# Mutating a minibinder against an E. coli cytidylyltransferase domain

A lone cysteine marked this site, on a strand whose backbone a binder could pair with. The target was a cytidylyltransferase domain-containing protein from Escherichia coli, and the binder had 72 residues. Every structure and binding effect here was computed rather than measured.

Target sequence: MRTKIIAIIPARSGSKGLRNKNALMLIDKPLLAYTIEAALQSEMFEKVIVTTDSEQYGAIAESYGADFLLRPEELATDKASSFEFIKHALSIYTDYESFALLQPTSPFRDSTHIIEAVKLYQTLEKYQCVVSVTRSNKPSQIIRPLDDYSTLSFLTLIIVNIIETQ

Starting binder: QSLRELFPEFLERLGSKGIRARFDPETGLYVFSNPRQIFEEAEELAENNDDLTEEDALALFAFFAVERLARQ

The predicted pose of the binder on its target:
Amino acid sequence: MRTKIIAIIPARSGSKGLRNKNALMLIDKPLLAYTIEAALQSEMFEKVIVTTDSEQYGAIAESYGADFLLRPEELATDKASSFEFIKHALSIYTDYESFALLQPTSPFRDSTHIIEAVKLYQTLEKYQCVVSVTRSNKPSQIIRPLDDYSTLSFLTLIIVNIIETQ
Amino acid sequence: QSLRELFPEFLERLGSKGIRARFDPETGLYVFSNPRQIFEEAEELAENNDDLTEEDALALFAFFAVERLARQ
Repeated sequence: MRTKIIAIIPARSGSKGLRNKNALMLIDKPLLAYTIEAALQSEMFEKVIVTTDSEQYGAIAESYGADFLLRPEELATDKASSFEFIKHALSIYTDYESFALLQPTSPFRDSTHIIEAVKLYQTLEKYQCVVSVTRSNKPSQIIRPLDDYSTLSFLTLIIVNIIETQ
Repeated sequence: QSLRELFPEFLERLGSKGIRARFDPETGLYVFSNPRQIFEEAEELAENNDDLTEEDALALFAFFAVERLARQ
């Protein structure tokens, strides 16, 4: 039996760092579009959604073939836990066994990488999950004084069983 | 508050919580046990550090879990 996985792409317009970075053009597409396309092209997900506070990001999601979920007003505050958008999405999209969290700030993680991650996930025992990170190849990463860990930490994907997170 | 100050805390939390991790060299991916605990630890770290989202905390957690295993 095939595992039903929902892909969740979190995209906030006011993220720490560059404002509105998910709408920045990289080559010929918004940054957000690369992750949407990789998720859809992998054909590993029963549903691909963008969770966002931004109507603009919702429009991008639809134009690239994903659904979007606008954050409710009560969850749009700075005090809302980052995982509240995951819980909100899962309260609406209830027919899935697993979710994959796909960070839109990793535009070069492609459909082949997603396929590998899902295939590994499907071989796992219960109460295990898959995590993908990338490593910086830039020597100057060590010289950035505040962000040694953030420079080395490049989460691109998590795949996990929904019930097993509860 | 700084990410550098949080690194020893992550290592201690992994050890005290029994979270296990392995690296899969064929895929370059990581496999973690105890996903509930992992999300709980990431949430707690983000609550205690205004500089982090919970996704950032989970990324740091994943990275440091591998470094802890490499030291053993």

Initially, binder Tyr30 and Phe32 paired with the backbone of target Val131 and Cys129, while the binder's second and third helices covered target Phe83. Each candidate was compared with the template, the best design so far. Mutated positions always belong to the binder.

## Leucine 29 to glutamine, valine 31 to isoleucine, glutamate 43 to aspartate

So, this candidate versus the starting template: it was predicted to bind tighter. On the binder's second strand, Gln29 kept its packing on target Ala117, Leu120 and Val130 and added a hydrogen bond to Ser132, while Ile31 retained valine's contacts. In the second helix, the shorter Asp43 hydrogen-bonded to the target's Ser82 backbone. The new polar contacts may have helped, though the pose also shifted. All three mutations were carried forward.

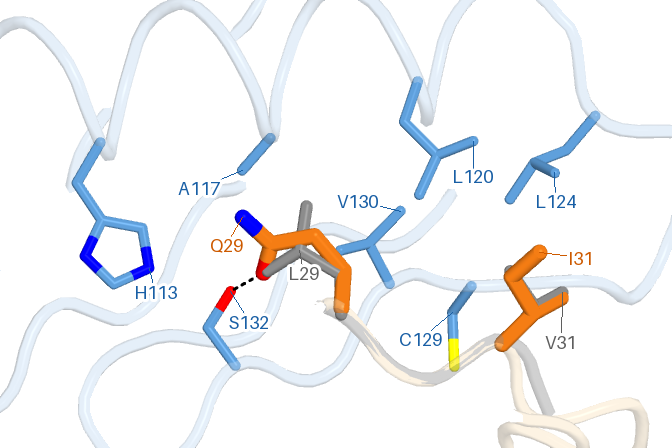
Leucine 29 to glutamine and valine 31 to isoleucine near target Leu120 and Ser132, with old side chains gray, new ones orange and target residues blue. Each close-up shows one of several predicted models, with close polar atoms joined by dashes; the discussion ignores those that don't recur across predictions.

## Alanine 46 to valine, phenylalanine 63 to glutamine

This pair on the binder: predicted binding went down against the template. Val46 reached target Lys79, where alanine had no steady contact. In the third helix, Gln63 traded aromatic packing on target Phe154 for a hydrogen bond to the Ser153 backbone, and binder Val66 also left Phe154. Uncovering that ring probably cost more than the additions repaid.

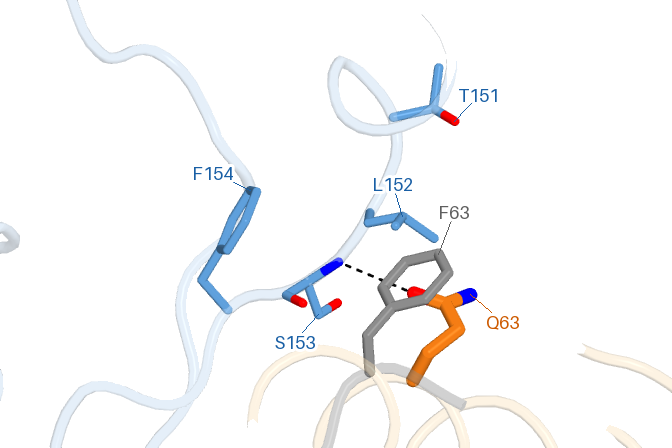
Phenylalanine 63 to glutamine beside target Ser153 and Phe154.

## Aspartate 50 to proline, leucine 60 to phenylalanine, phenylalanine 63 to glutamine

With these three introduced, binding was predicted to weaken sharply. Uncharged Pro50 dropped the loop's salt bridge to target Lys79, and Gln63 again exchanged Phe154 for Ser153. Position 60 had no steady contact before or after. The lost charge pair may have compounded the lost packing.

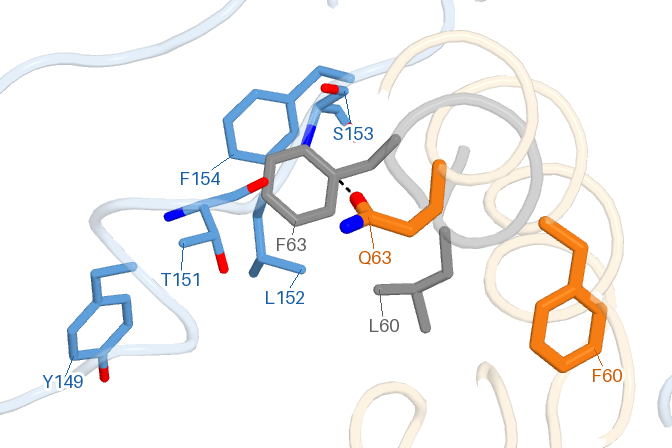
Phenylalanine 63 to glutamine and leucine 60 to phenylalanine, with target Tyr149, Ser153 and Phe154.

## Phenylalanine 39 to methionine, glutamate 54 to glutamine, leucine 58 to isoleucine

Bottom line on this trio: much poorer predicted binding, in a shifted pose. Met39, in the second helix, held target Phe83 but lost Phe99. Neutral Gln54 replaced a salt bridge to target Arg12 with hydrogen bonds to Ser81 and Ser82. Ile58 left target Phe83, Leu155 and Ile158 for Val131. Losing either the ring or the charge could have mattered.

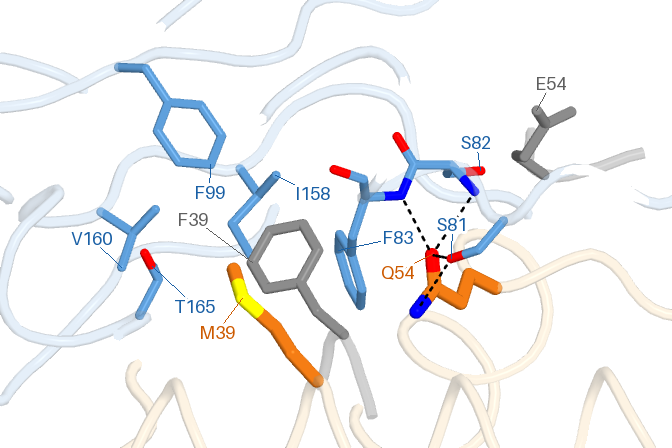
Phenylalanine 39 to methionine and glutamate 54 to glutamine near target Ser81, Phe83 and Phe99.

## Glutamate 12 to glutamine, alanine 46 to valine

Looking at these two mutations, the predicted verdict was strongly unfavorable. Position 12, in the first helix, had no steady target contact either way, and Val46 added a backbone hydrogen bond to target Lys79. Those contacts did not explain the drop, although farther away binder Phe63 and Val66 both left target Phe154.

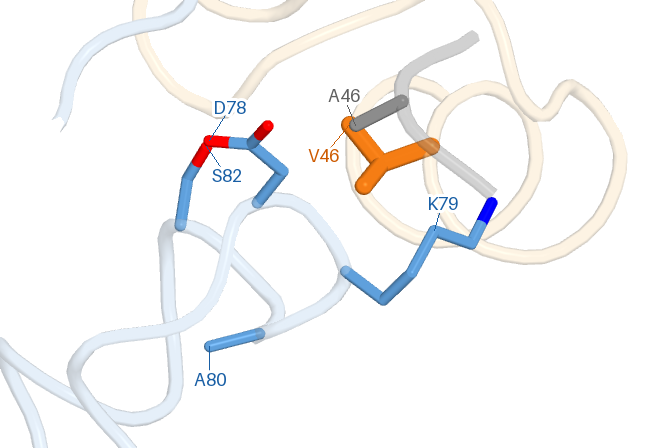
Alanine 46 to valine beside target Asp78, Lys79 and Ala80.

## Alanine 42 to leucine, phenylalanine 63 to glutamine

Relative to the template, this pair made the modelled interaction weaker. Ala42 had packed against target Phe83, but leucine did not, perhaps being too bulky for that spot. Gln63 found target Tyr149 and Ser153 while abandoning Phe154. All three Gln63 candidates had lost that packing, which suggested a role for the ring, though the mutation was never tested alone.

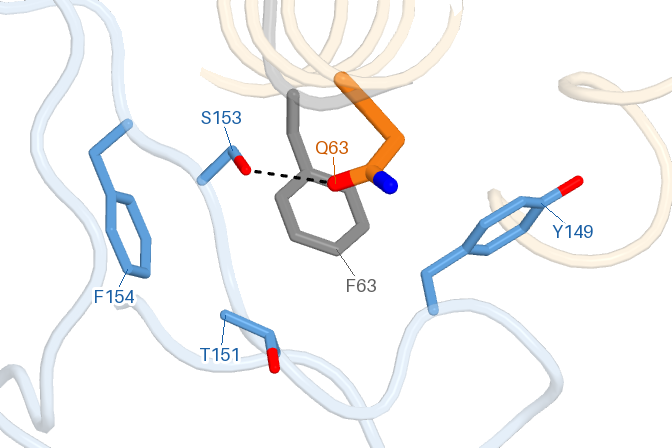
Phenylalanine 63 to glutamine among target Tyr149, Ser153 and Phe154.

## Phenylalanine 32 to proline, leucine 60 to phenylalanine

So, this candidate versus the template: it was expected to bind far more weakly, and could not be placed reliably. Phe32 had paired with the target's Cys129 backbone and rested on Val131, whereas Leu60 had no steady partner. Proline lacks a backbone NH and suits strands poorly, so disrupted pairing was a plausible cause.

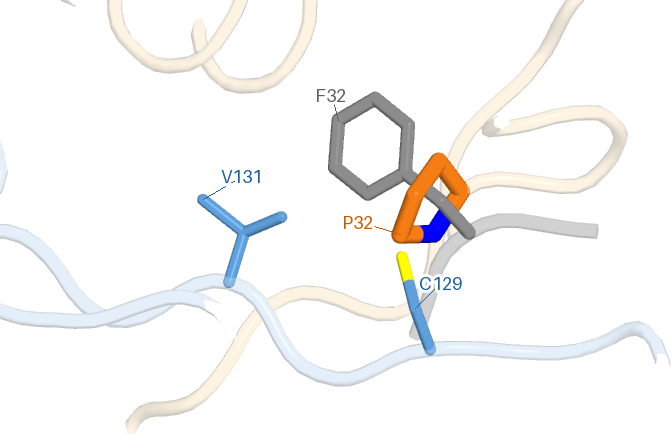
Phenylalanine 32 to proline beside target Cys129 and Val131.

## Glutamate 54 to arginine, valine 66 to alanine

These third-helix mutations on the binder: predicted binding fell steeply. Arg54 gave up target Arg12 and Phe85 for the loop from Asp78 to Ser81, consistent with repulsion between the two arginines. The smaller Ala66 no longer reached target Phe154. As with Gln54, hydrogen bonds apparently could not replace the salt bridge, though neither was tested alone.

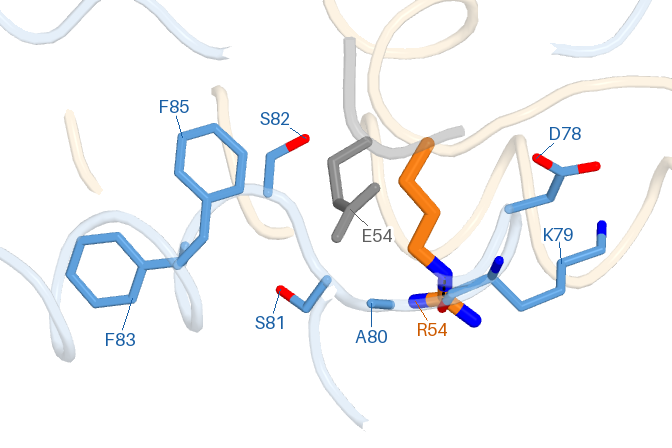
Glutamate 54 to arginine near target Asp78, Lys79, Ser81 and Phe85.

## Glutamine 29 to asparagine, leucine 58 to arginine

With this pair introduced, binding was predicted to improve. The shorter Asn29 preserved glutamine's packing and its hydrogen bond to target Ser132. Arg58 left the hydrophobic partners of leucine, packed on target Leu101 and hydrogen-bonded to Ser82 and Gln103. A long chain with a polar tip seemed to suit that mixed surface. Binder Phe39 also gained target Ile86 and Ile158. The credit could not be divided, and both mutations entered the template.

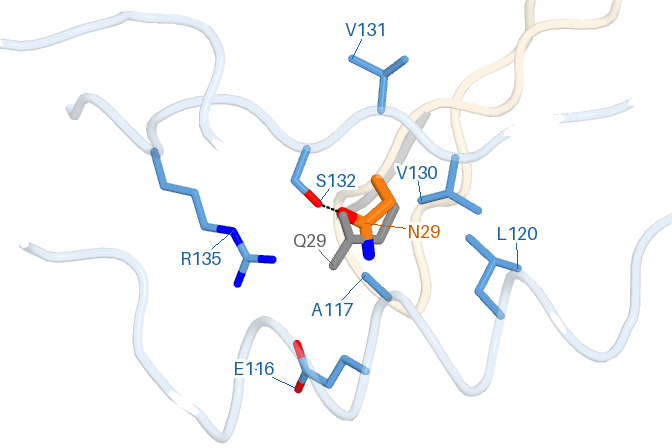
Glutamine 29 to asparagine near target Ala117, Leu120, Val130 and Ser132.

## Isoleucine 31 to tyrosine, arginine 36 to alanine, alanine 59 to histidine

Bottom line on these three: far poorer predicted binding than the new template, with no trustworthy pose. Ile31 had nestled against target Leu120, Leu124 and Gln128, and Ala59 had only grazed Ser153 to Leu155. Larger rings may have crowded either spot. Alanine also removed the arginine that had hydrogen-bonded to the target backbone at Thr165 and Gln166.

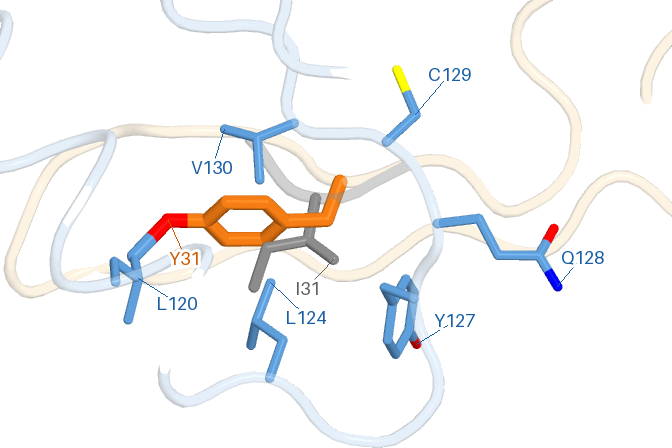
Isoleucine 31 to tyrosine near target Leu120, Leu124 and Gln128.

## Phenylalanine 32 to valine, alanine 46 to glutamine, threonine 53 to glutamine

Looking at this set, the computed binding verdict was heavily unfavorable. Val32 kept the pairing with target Cys129 and the packing on Val131, while Gln46 and Gln53 added hydrogen bonds to the target backbone at Asp78 and Lys16. These contacts left the result unexplained. Elsewhere, binder Glu55 lost target Thr105.

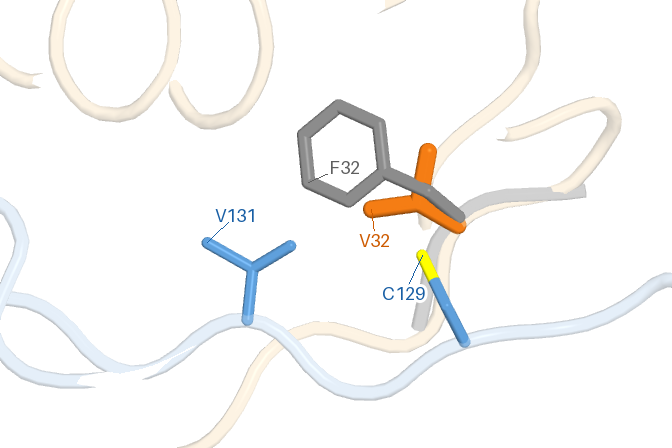
Phenylalanine 32 to valine against target Cys129 and Val131.

## Aspartate 24 to threonine, asparagine 34 to lysine

Relative to the template, these mutations made the predicted interaction much weaker. Thr24, on the first strand, lost aspartate's contact with target Leu120, and Lys34 lost a faint one with Tyr127. Binder Ala62 and Val66 also left target Phe154. Aspartate and asparagine often stabilize turns, so the damage may have been to the binder's own shape.

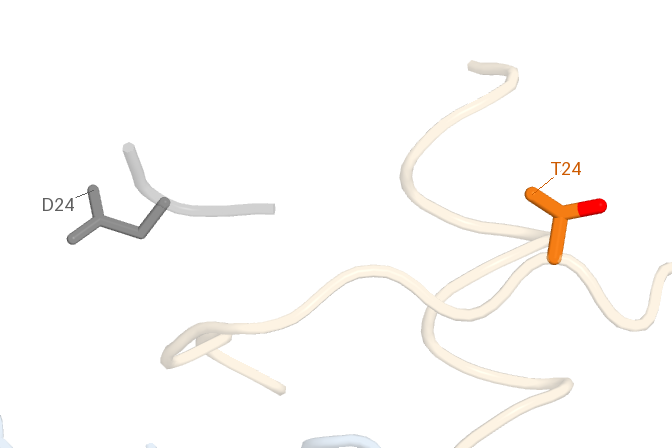
Aspartate 24 to threonine, with the old binder laid onto the new pose and no target residue close enough to draw.

## Serine 33 to glycine, glutamate 55 to arginine

So, this candidate versus the template: its predicted binding was far weaker and its placement uncertain. Ser33 had touched target Tyr127, and Glu55 had formed a salt bridge with target Lys21 and a hydrogen bond with Thr105. Arginine would probably repel that lysine, while glycine may have loosened the end of the pairing strand.

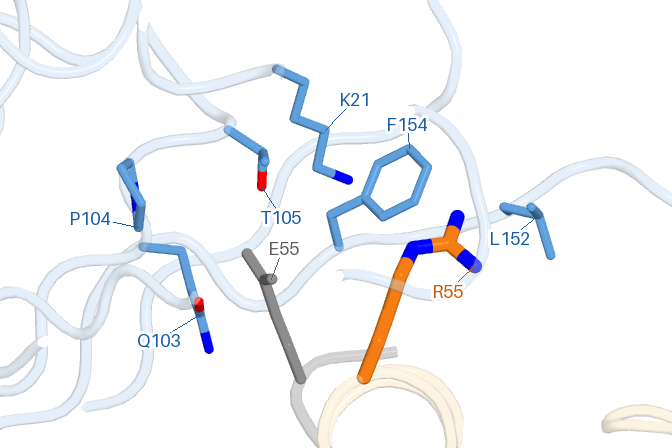
Glutamate 55 to arginine near target Lys21, Gln103 and Thr105.

## Threonine 27 to phenylalanine, aspartate 43 to serine, aspartate 56 to isoleucine

This trio on the binder: expected binding dropped sharply, and no dependable pose emerged. Thr27 had made a backbone hydrogen bond to target Arg135, and Asp56 had no steady contact. Asp43 had bonded to target Ser81 and Ser82, a network that a short, neutral serine might not sustain.

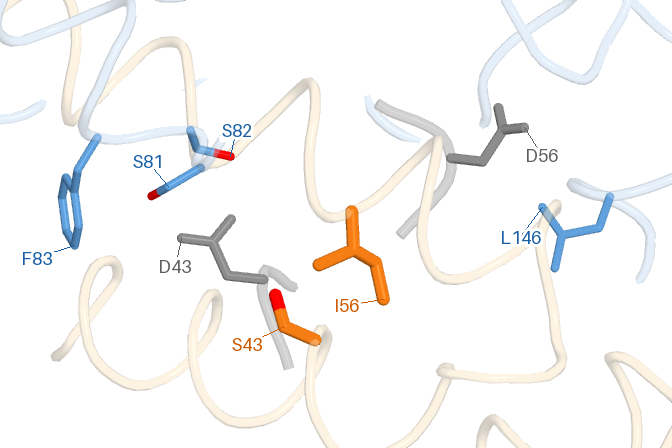
Aspartate 43 to serine and aspartate 56 to isoleucine, laid onto the template's pose, with target Ser81, Ser82 and Leu146.

## Phenylalanine 39 to isoleucine, aspartate 43 to asparagine, alanine 62 to tryptophan

With these three introduced, binding was predicted to weaken greatly. Ile39 kept target Phe83 but lost Ile86, Phe99 and Ile158. Asn43 lost the hydrogen bonds to both target serines, hinting that the carboxylate mattered. Bulky Trp62 left target Phe154 for Val131 and Ile158. The pose shifted, and binder Glu54 parted from target Arg12.

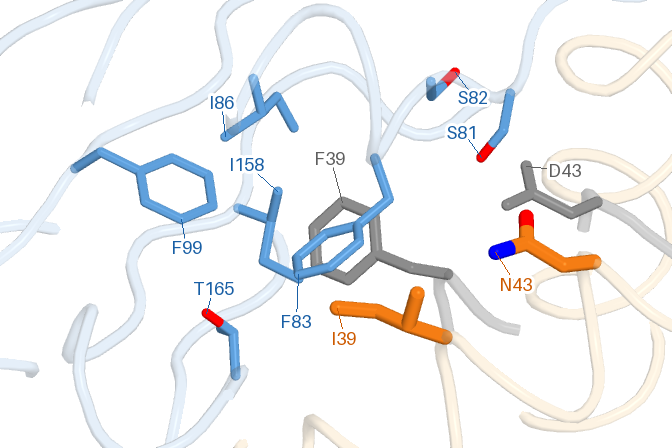
Phenylalanine 39 to isoleucine and aspartate 43 to asparagine near target Ser82, Phe83, Ile86 and Phe99.

## Aspartate 24 to methionine, leucine 52 to tyrosine

Bottom line on this pair: much poorer modelled binding. Like threonine before it, Met24 lost the contact with target Leu120. In the loop, Tyr52 made a backbone hydrogen bond to target Lys16, which leucine had only brushed. The repeated loss at position 24 suggested a role for aspartate, but so small a contact change hardly explained the drop.

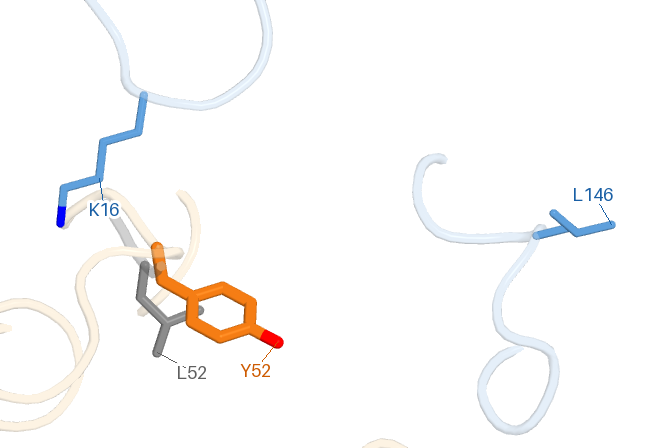
Leucine 52 to tyrosine with target Lys16 and Leu146.

## What the target wanted

The best design carried Asn29, Ile31, Asp43 and Arg58. It was predicted to bind far better than the start, with a confidently modelled interface.

Final binder: QSLRELFPEFLERLGSKGIRARFDPETGNYIFSNPRQIFEEADELAENNDDLTEEDARALFAFFAVERLARQ

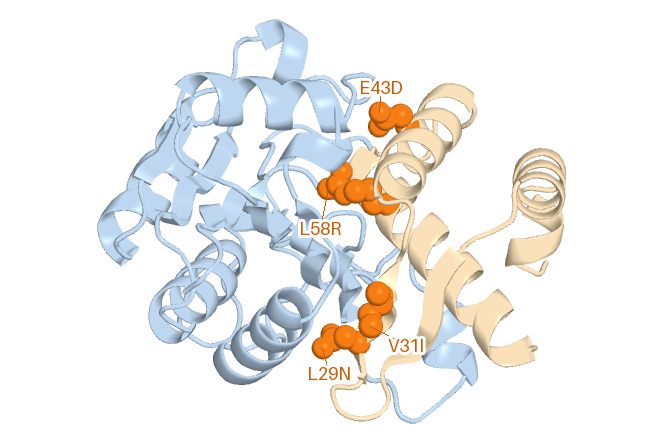
The final complex, with the target pale blue, the binder pale orange and side chains that differ from the start as orange spheres.

Mutations always came in groups, so preferences at single positions remained inferences. The predictions favored a binder strand pairing through Tyr30 and Phe32 with target Val131 and Cys129, with an amide at 29 for Ser132 and an aliphatic side chain at 31 for Leu120 and Leu124. They favored aromatic Phe39 against target Phe83, Ile86 and Phe99, and binder Ala62, Phe63 and Val66 around target Phe154.

Among polar contacts, they favored binder Asp43 at target Ser81 and Ser82, Arg58 reaching target Ser82 and Gln103, and glutamates at 54 and 55 facing target Arg12 and Lys21. They argued against proline in the pairing strand, reversing those charges, enlarging the alanines at 42, 46 and 62, replacing binder Asp24, or trading aromatic packing for a stray hydrogen bond.